Student: The surface to be covered is a mostly helical patch with an adjoining loop, on a DnaB-like helicase N-terminal domain-containing protein from Actinomycetes.

The target, possibly one domain of that protein, is: MPPPEHDPTPPTPPAPADQEEPMTITASDMDTNTPAVDDQLGEAGLSFEEFPGGLGADLDTESTVTTGVEAAFLTALMWAPAPMAREVRQIMATGDRWDPFWSGMHREIFLAICAVLDGGAPPNPTLVQAHLFETGRLQKVEGHLLAIISPSRGPMVGGADLPHLAAKVVDQWYRRGYAGLLARMSQIRESVSVEELAGHWENLTGHQQRAEELWLTKRDQLAKL

The starting minibinder, of 63 residues, is: SSPPPGSRFTEENREWLRSLRKNISDESSKALGRRVFSDDPELVADFSATIDNLAAEDAAAAR

Predicted starting complex, target first:
């Protein structure tokens, strides 16, 4: 009974089923101009952070662990004191196109949390739900929101664990991109001429280096909270 | 306003669910819970009972 994400609606699952935003291609990578490779490599869902590991990771298993960490982060964020929530919001959403979320539904909920915070209010679930309703998005994400606020994750631990959970979301983003890099290099090794290998290697490892710099920056910022 | 004995839904959860019930019918809420919590039948039952308990609160308050 595990829900395969894809029976009735799969686009090509290089994009995870609940991530309908391949164009959201690593929003923070776009802030750093890293995502140029993602733009070139395509709308087909073969971006670094959207290509779950071809290195033996079970797609369904990785997706379940990933969404669980994201849900726990969003839970902690919605129950956190507003000053701490704003600090984490600032680190996790730096403006352009970096999207650490694997789940597009979790991204929508995070954006609603940001809107509530930007309006000067604490991002508790009632206010987040009201914002989603007012913007016509509640029905789209209501199942994910119910799972986030439910007791299925155990007791809520607002504030105290929030920077650690945020760091885990960032680590997952980096690991997905790294796994995507390795899978893409393996594909390139099989599909391009020997004369083209060095250029592809330089291009993809350059994007990995920029992703690593961003990952370390986010980790460092979160560690100081 | 105390949660029923044995329920995993806290008073904070119930406050959010009261807000949800203003926007989604109880029938639709229960269907949503059956889908969201499908791997935990005790939680499905707990959620459905929580919705029924909140509906009973509203009915009592309307008298």
């Amino acid at each position: 009974m595990p829900p395969p994400e894809h029976d009735p609606t799969p686009p090509t699952p290089p994009a995870p089923a609940d991530q309908e935003e391949p164009m959201t291609i690593t929003a923070s990578d776009m802030d750093t101009n890293t995502p140029a490779v993602d733009d070139q490599l395509g709308e087909a869902g073969l971006s670094f952070e959207e290509f779950p590991g071809g290195l033996g990771a079970d797609l369904d298993t990785e997706s379940t662990v990933t969404t669980g960490v994201e849900a726990a982060f969003l839970t902690a964020l919605m129950w956190a004191p507003a000053p701490m929530a704003r600090e984490v919001r600032q680190i996790m959403a730096t403006g352009d196109r970096w999207d650490p979320f694997w789940s597009g539904m979790h991204r929508e909920i995070f954006l609603a949390i940001c809107a509530v915070l930007d309006g000067g209010a604490p991002p508790n679930p009632t206010l987040v739900q009201a914002h989603l309703f007012e913007t016509g998005r509640l029905q789209k994400v209501e199942g994910h929101l119910l799972a986030i606020i439910s007791p299925s994750r155990g007791p809520m631990v607002g504030g105290a664990d929030l920077p650690h959970l945020a760091a885990k979301v960032v680590d997952q983003w980096y690991r997905r991109g790294y796994a995507g890099l390795l899978a893409r290099m393996s594909q390139i090794r099989e599909s391009v001429s020997v004369e083209e290998l060095a250029g592809h290697w330089e291009n993809l490892t350059g994007h990995q280096q920029r992703a690593e710099e961003l990952w370390l920056t986010k980790r460092d910022q979160l560690a100081k909270l | 306003s105390s949660p029923p004995p044995g329920s995993r839904f806290t008073e904070e959860n119930r406050e959010w669910l009261r807000s949800l019930r203003k926007n989604i019918s109880d029938e639709s809420s229960k269907a949503l819970g059956r889908r969201v919590f499908s791997d935990d039948p005790e939680l499905v039952a707990d959620f459905s009972a929580t919705i029924d308990n909140l509906a009973a609160e509203d009915a009592a308050a309307a008298r």

How should I read the comparisons?

Tutor: Each candidate is made from the best design so far and compared with it, and substitutions are always in the binder. Structures and binding effects alike are model predictions, so experiments might show something different.

Student: What does Asn13→Val do in helix 1?

Tutor: Predicted binding is essentially unchanged, so Asn13 stays. Neither the start nor this candidate can be placed reliably on the target, which leaves no contacts to compare.

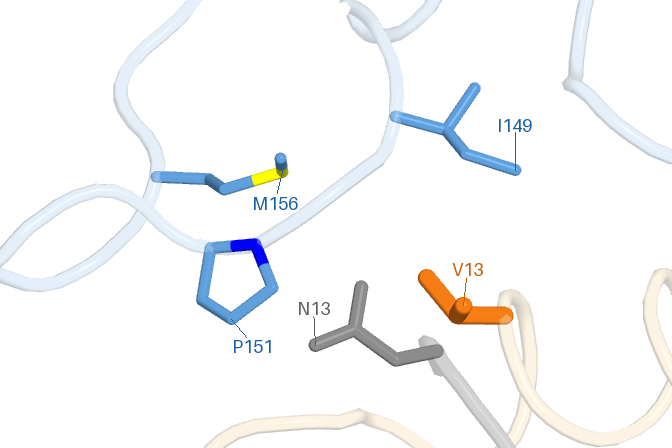
Asn13→Val, with the old side chain gray, the new one orange, and target Ile149, Pro151 and Met156 blue. Here and below, any dashes link polar atoms that lie close in one sampled model; the text goes by what most predictions agree on, which may be fewer bonds.

Student: And Phe37→Met in helix 2?

Tutor: It is computed to be unfavorable. A flexible chain replaces an aromatic ring, but with the placement still uncertain, contacts cannot explain the loss.

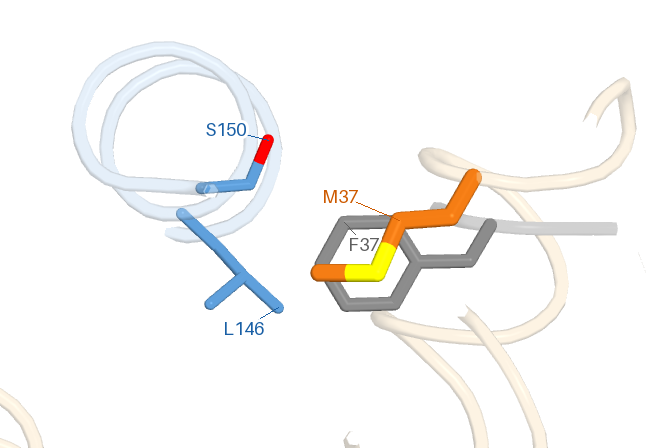
Phe37→Met with target Leu146 and Ser150.

Student: What about Ser19→Gly in helix 1?

Tutor: Predicted binding is about the same. Removing the small polar side chain leaves the binder's position unresolved.

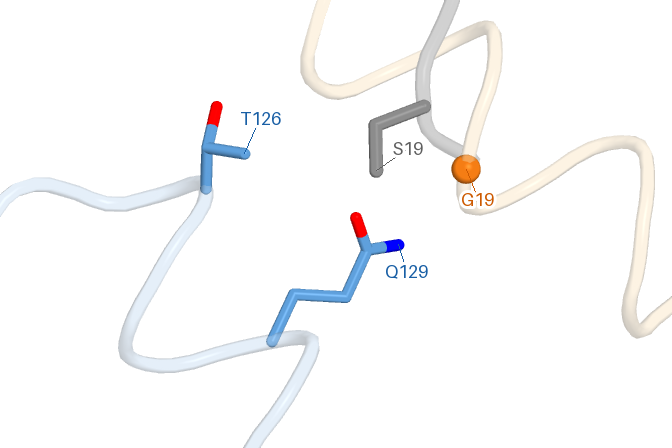
Ser19→Gly with target Thr126 and Gln129.

Student: How does Ser19→Asn + Asp39→Gly fare?

Tutor: It leaves predicted binding unchanged. Adding an amide to helix 1 and removing a loop's negative charge yields no dependable complex.

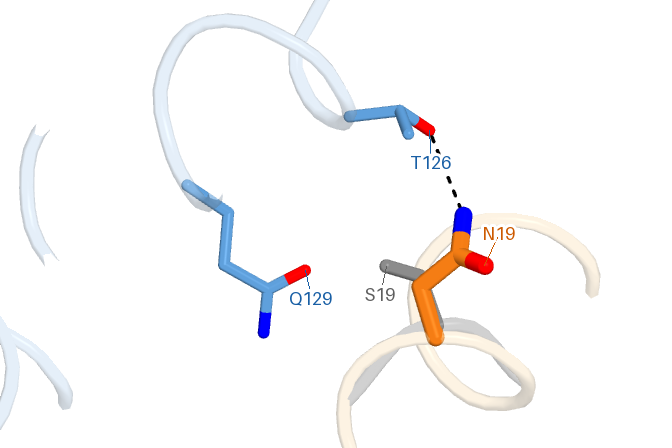
Ser19→Asn with target Thr126 and Gln129, the old binder laid onto the new pose.

Student: What happens with Phe9→Ile, in the loop before helix 1?

Tutor: Predicted binding is reduced, so Phe9 stays. The ring may offer something a branched chain cannot, but the structure is too uncertain to say what.

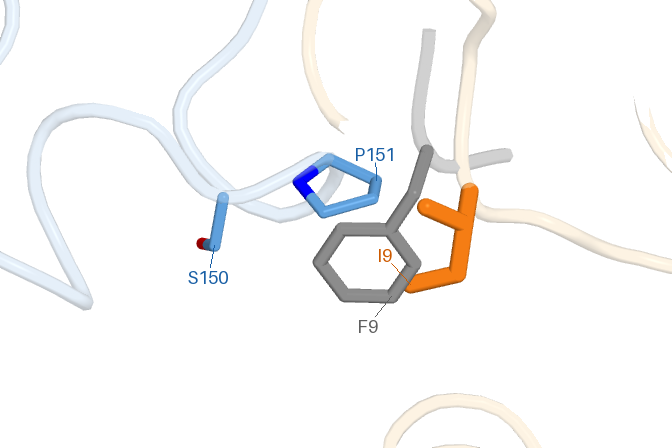
Phe9→Ile with target Ser150 and Pro151.

Student: And Ser19→Gln + Leu20→Val in helix 1?

Tutor: The pair is predicted to weaken binding, again without a trustworthy placement. Valine is shorter than leucine and less suited to helices, though either substitution could be responsible.

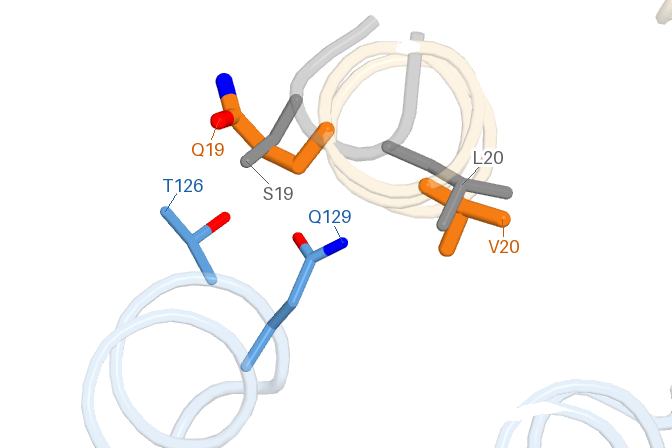
Ser19→Gln + Leu20→Val with target Thr126 and Gln129.

Student: What does Glu12→Asn do?

Tutor: Predicted binding is unchanged. Removing this charge from helix 1 does not settle where the binder sits, and the start remains the best design so far.

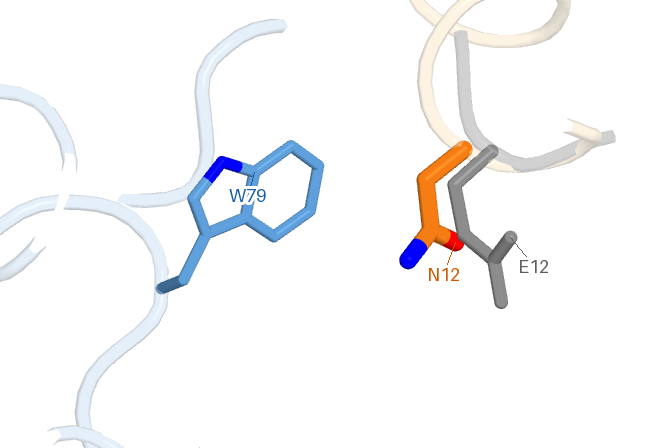
Glu12→Asn with target Trp79.

Student: What about Ser29→Phe in helix 2?

Tutor: Predicted binding is improved, and Phe29 is carried forward. The binder now has a well-defined position, with the new ring against target Leu146. Phenylalanine probably covers that nonpolar side chain as a small, polar serine cannot.

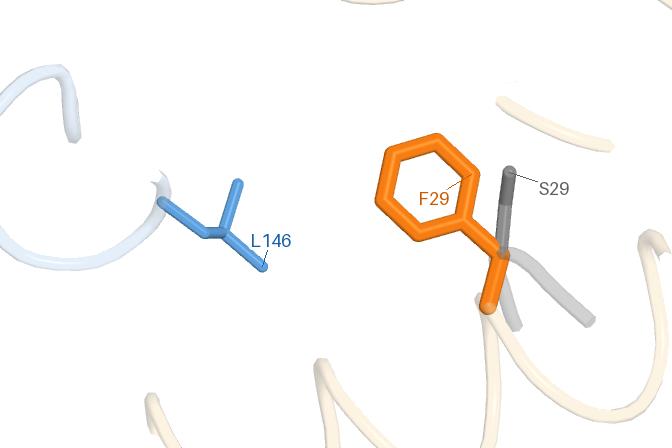
Ser29→Phe with target Leu146.

Student: And Val36→Met, farther along that helix?

Tutor: Predicted binding is much weaker, so Val36 stays. Valine nestles against target Gly143, Leu146 and Ala147, whereas with methionine the whole placement becomes uncertain. Glycine and alanine allow a helix to approach closely, perhaps leaving no room for a longer side chain.

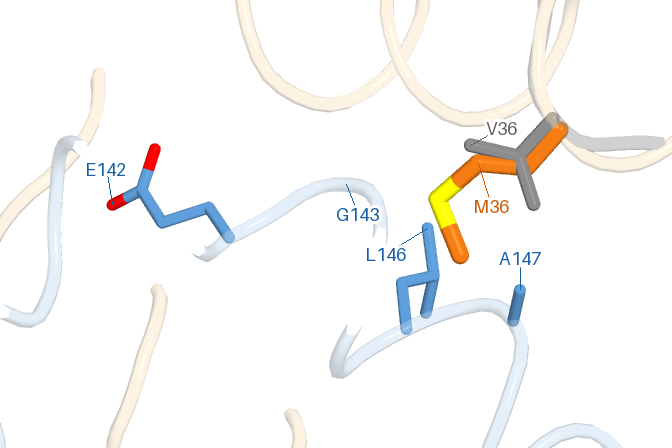
Val36→Met laid onto the earlier design's pose, with target Glu142, Gly143, Leu146 and Ala147.

Student: How does Trp16→Gly in helix 1 fare?

Tutor: It is predicted to boost binding greatly, and is kept. Tryptophan lies against target Trp79, Pro125 and Ile149. Glycine gives up those contacts, but its backbone hydrogen-bonds to target Gln129. Binder Phe9 and Asn13 also gain contact with target Ser150, and Asn13 hydrogen-bonds to the backbone of target Ile149. Although glycine usually destabilizes helices, removing the bulky ring may let this one settle closer.

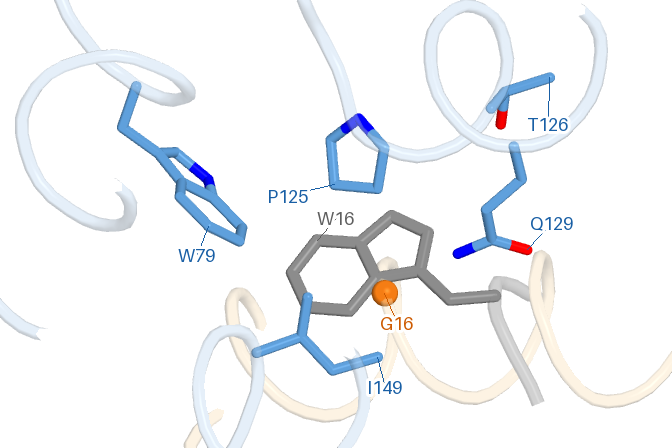
Trp16→Gly with target Trp79, Pro125, Thr126, Gln129 and Ile149.

Student: What about Glu12→Trp + Phe37→Gln?

Tutor: It is computed to be highly unfavorable and is dropped. Beforehand, Glu12 touches target Trp79, and Phe37 rests on target Leu146 and Ser150; afterward, no reliable arrangement emerges. Crowding at position 12 or lost nonpolar contact at 37 could each contribute.

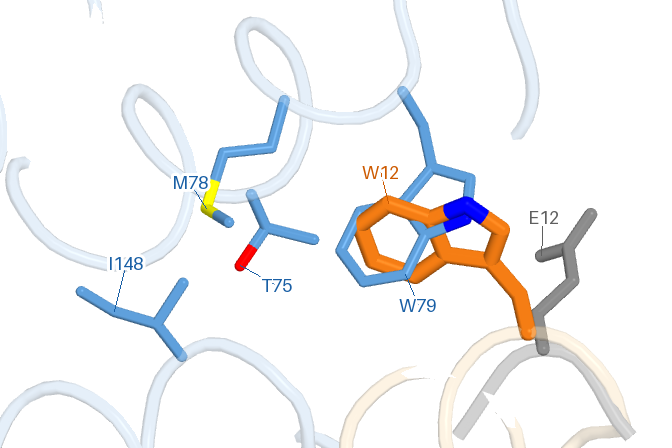
Glu12→Trp laid onto the earlier design's pose, with target Thr75, Met78, Trp79 and Ile148.

Student: And Leu20→Met + Asn23→Tyr in helix 1?

Tutor: Predicted binding is much stronger, and both are carried forward. Met20 retains leucine's backbone hydrogen bond to target Gln129 and its contacts with Gln129, Leu146 and Ile149, while also reaching Glu142 and Leu145. Tyr23 meets target Phe133 and Leu138 as asparagine does, but a ring plausibly suits these nonpolar partners better. The gain comes despite a lost salt bridge between binder Asp39 and target Arg153, and cannot be assigned to either substitution alone.

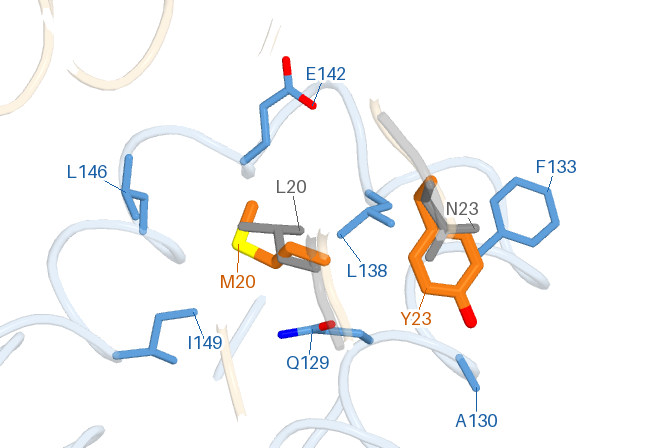
Leu20→Met + Asn23→Tyr with target residues including Gln129, Phe133, Leu138, Glu142 and Leu146.

Student: What does Arg8→Leu do in the opening loop?

Tutor: Predicted binding is unchanged, so Arg8 stays. Either side chain lies against target Pro151, suggesting the charge is dispensable. Binder Leu43 gains contact with target Arg153, while Met20 loses its packing against target Gln129, Leu145 and Ile149.

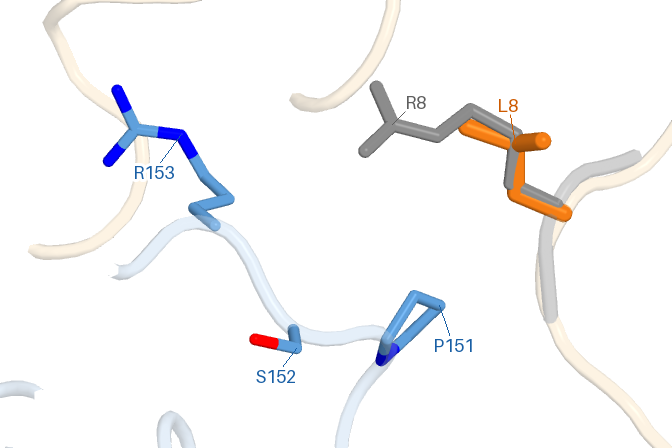
Arg8→Leu with target Pro151, Ser152 and Arg153.

Student: And Ser38→Tyr, in the loop after helix 2?

Tutor: It is computed to be neutral and is not kept. Neither residue touches the target consistently. The salt bridge from binder Asp39 to target Arg153 returns without evident benefit.

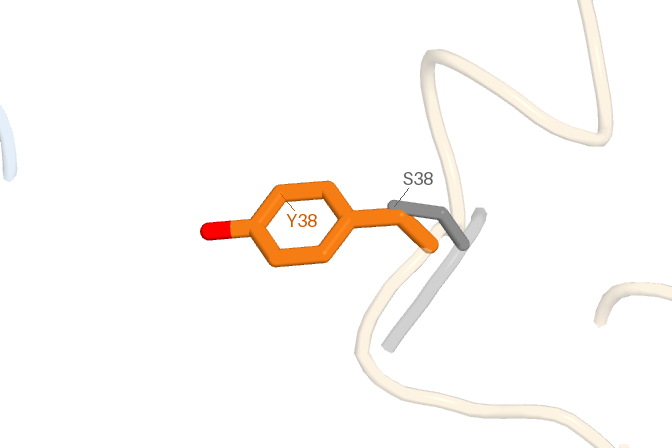
Ser38→Tyr, with no target residue close enough to be drawn.

Student: How about Tyr23→Trp?

Tutor: It is predicted to diminish binding, so Tyr23 stays. Both rings meet target Phe133 and Leu138, so the contacts do not explain the difference. The larger ring may simply fit less comfortably.

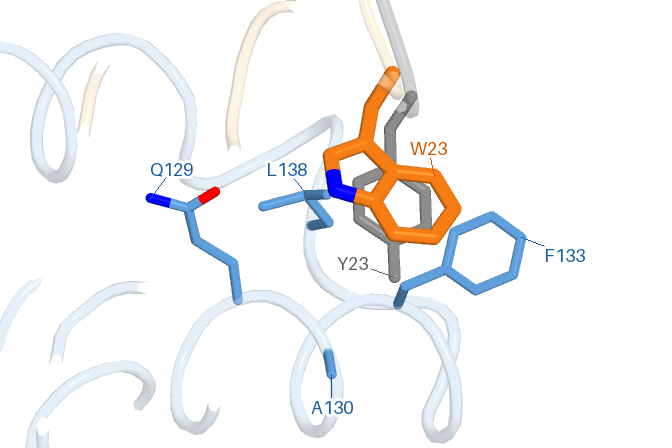
Tyr23→Trp with target Gln129, Ala130, Phe133 and Leu138.

Student: What happens with Phe9→Ile + Val36→Trp?

Tutor: Predicted binding is sharply reduced, and the pair is dropped. Phe9 had covered target Ser150 and Pro151, and Val36 the patch at Gly143, Leu146 and Ala147; now the binder has no dependable position. Crowding at 36 would agree with the methionine result, but Phe9→Ile alone is also unfavorable in the starting design, so both may contribute.

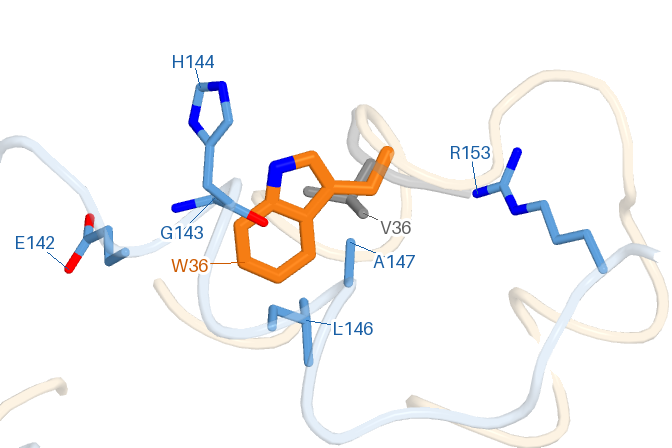
Val36→Trp laid onto the earlier design's pose, with target residues including Gly143, Leu146 and Ala147.

Student: And Phe37→Leu?

Tutor: Predicted binding is about the same, so Phe37 stays. Leucine loses the ring's contact with target Leu146 and only grazes Ser150, which binder Asn13 also stops packing against. Meanwhile, binder Asp39 regains its salt bridge to target Arg153 and binder Leu43 reaches target Pro151, which may compensate.

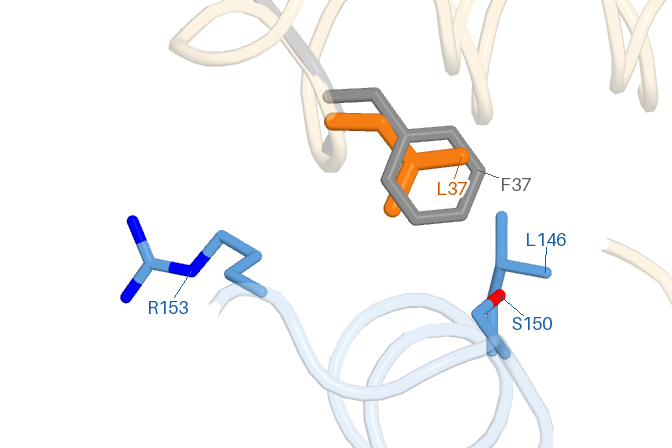
Phe37→Leu with target Leu146, Ser150 and Arg153.

Student: Which design comes out best overall?

Tutor: The one with Trp16→Gly + Leu20→Met + Asn23→Tyr + Ser29→Phe. Its predicted binding is far stronger than the start's, and its interface is modelled with confidence.

Its sequence is: SSPPPGSRFTEENREGLRSMRKYISDESFKALGRRVFSDDPELVADFSATIDNLAAEDAAAAR

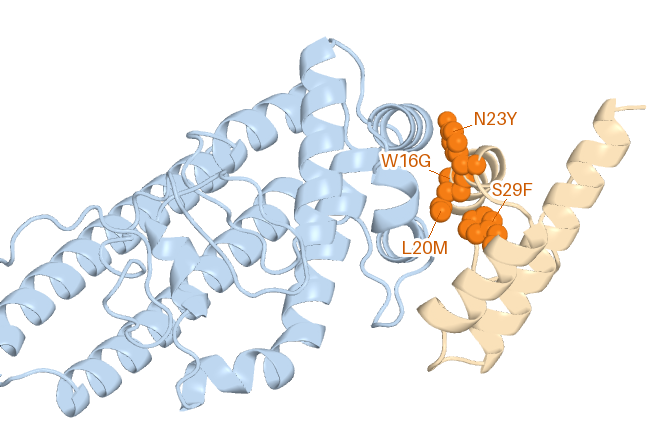
The final complex, with the target pale blue, the binder pale orange, and side chains that differ from the start as orange spheres.

Student: So what does this target want from a binder?

Tutor: The predictions favor nonpolar cover for target Leu146, supplied by binder Met20, Phe29, Leu32, Val36, Phe37 and Phe47. In helix 1, they favor glycine over tryptophan at 16, along with the pairing of a long, flexible Met20 and an aromatic Tyr23, the latter against target Phe133 and Leu138. Hydrogen bonds join binder Gly16, Ser19 and Met20 to target Gln129, and binder Asn13 to the backbone of target Ile149, while binder Phe9 covers the target's Ser150 and Pro151.

They disfavor tryptophan at 16 or 23, isoleucine at 9, and the larger replacements tried for the compact Val36. Position 37 tolerates leucine, though methionine fares worse in the starting design. Overall, the predictions favor moderate rings against the target's nonpolar side chains and small residues where the two proteins appear to approach closely.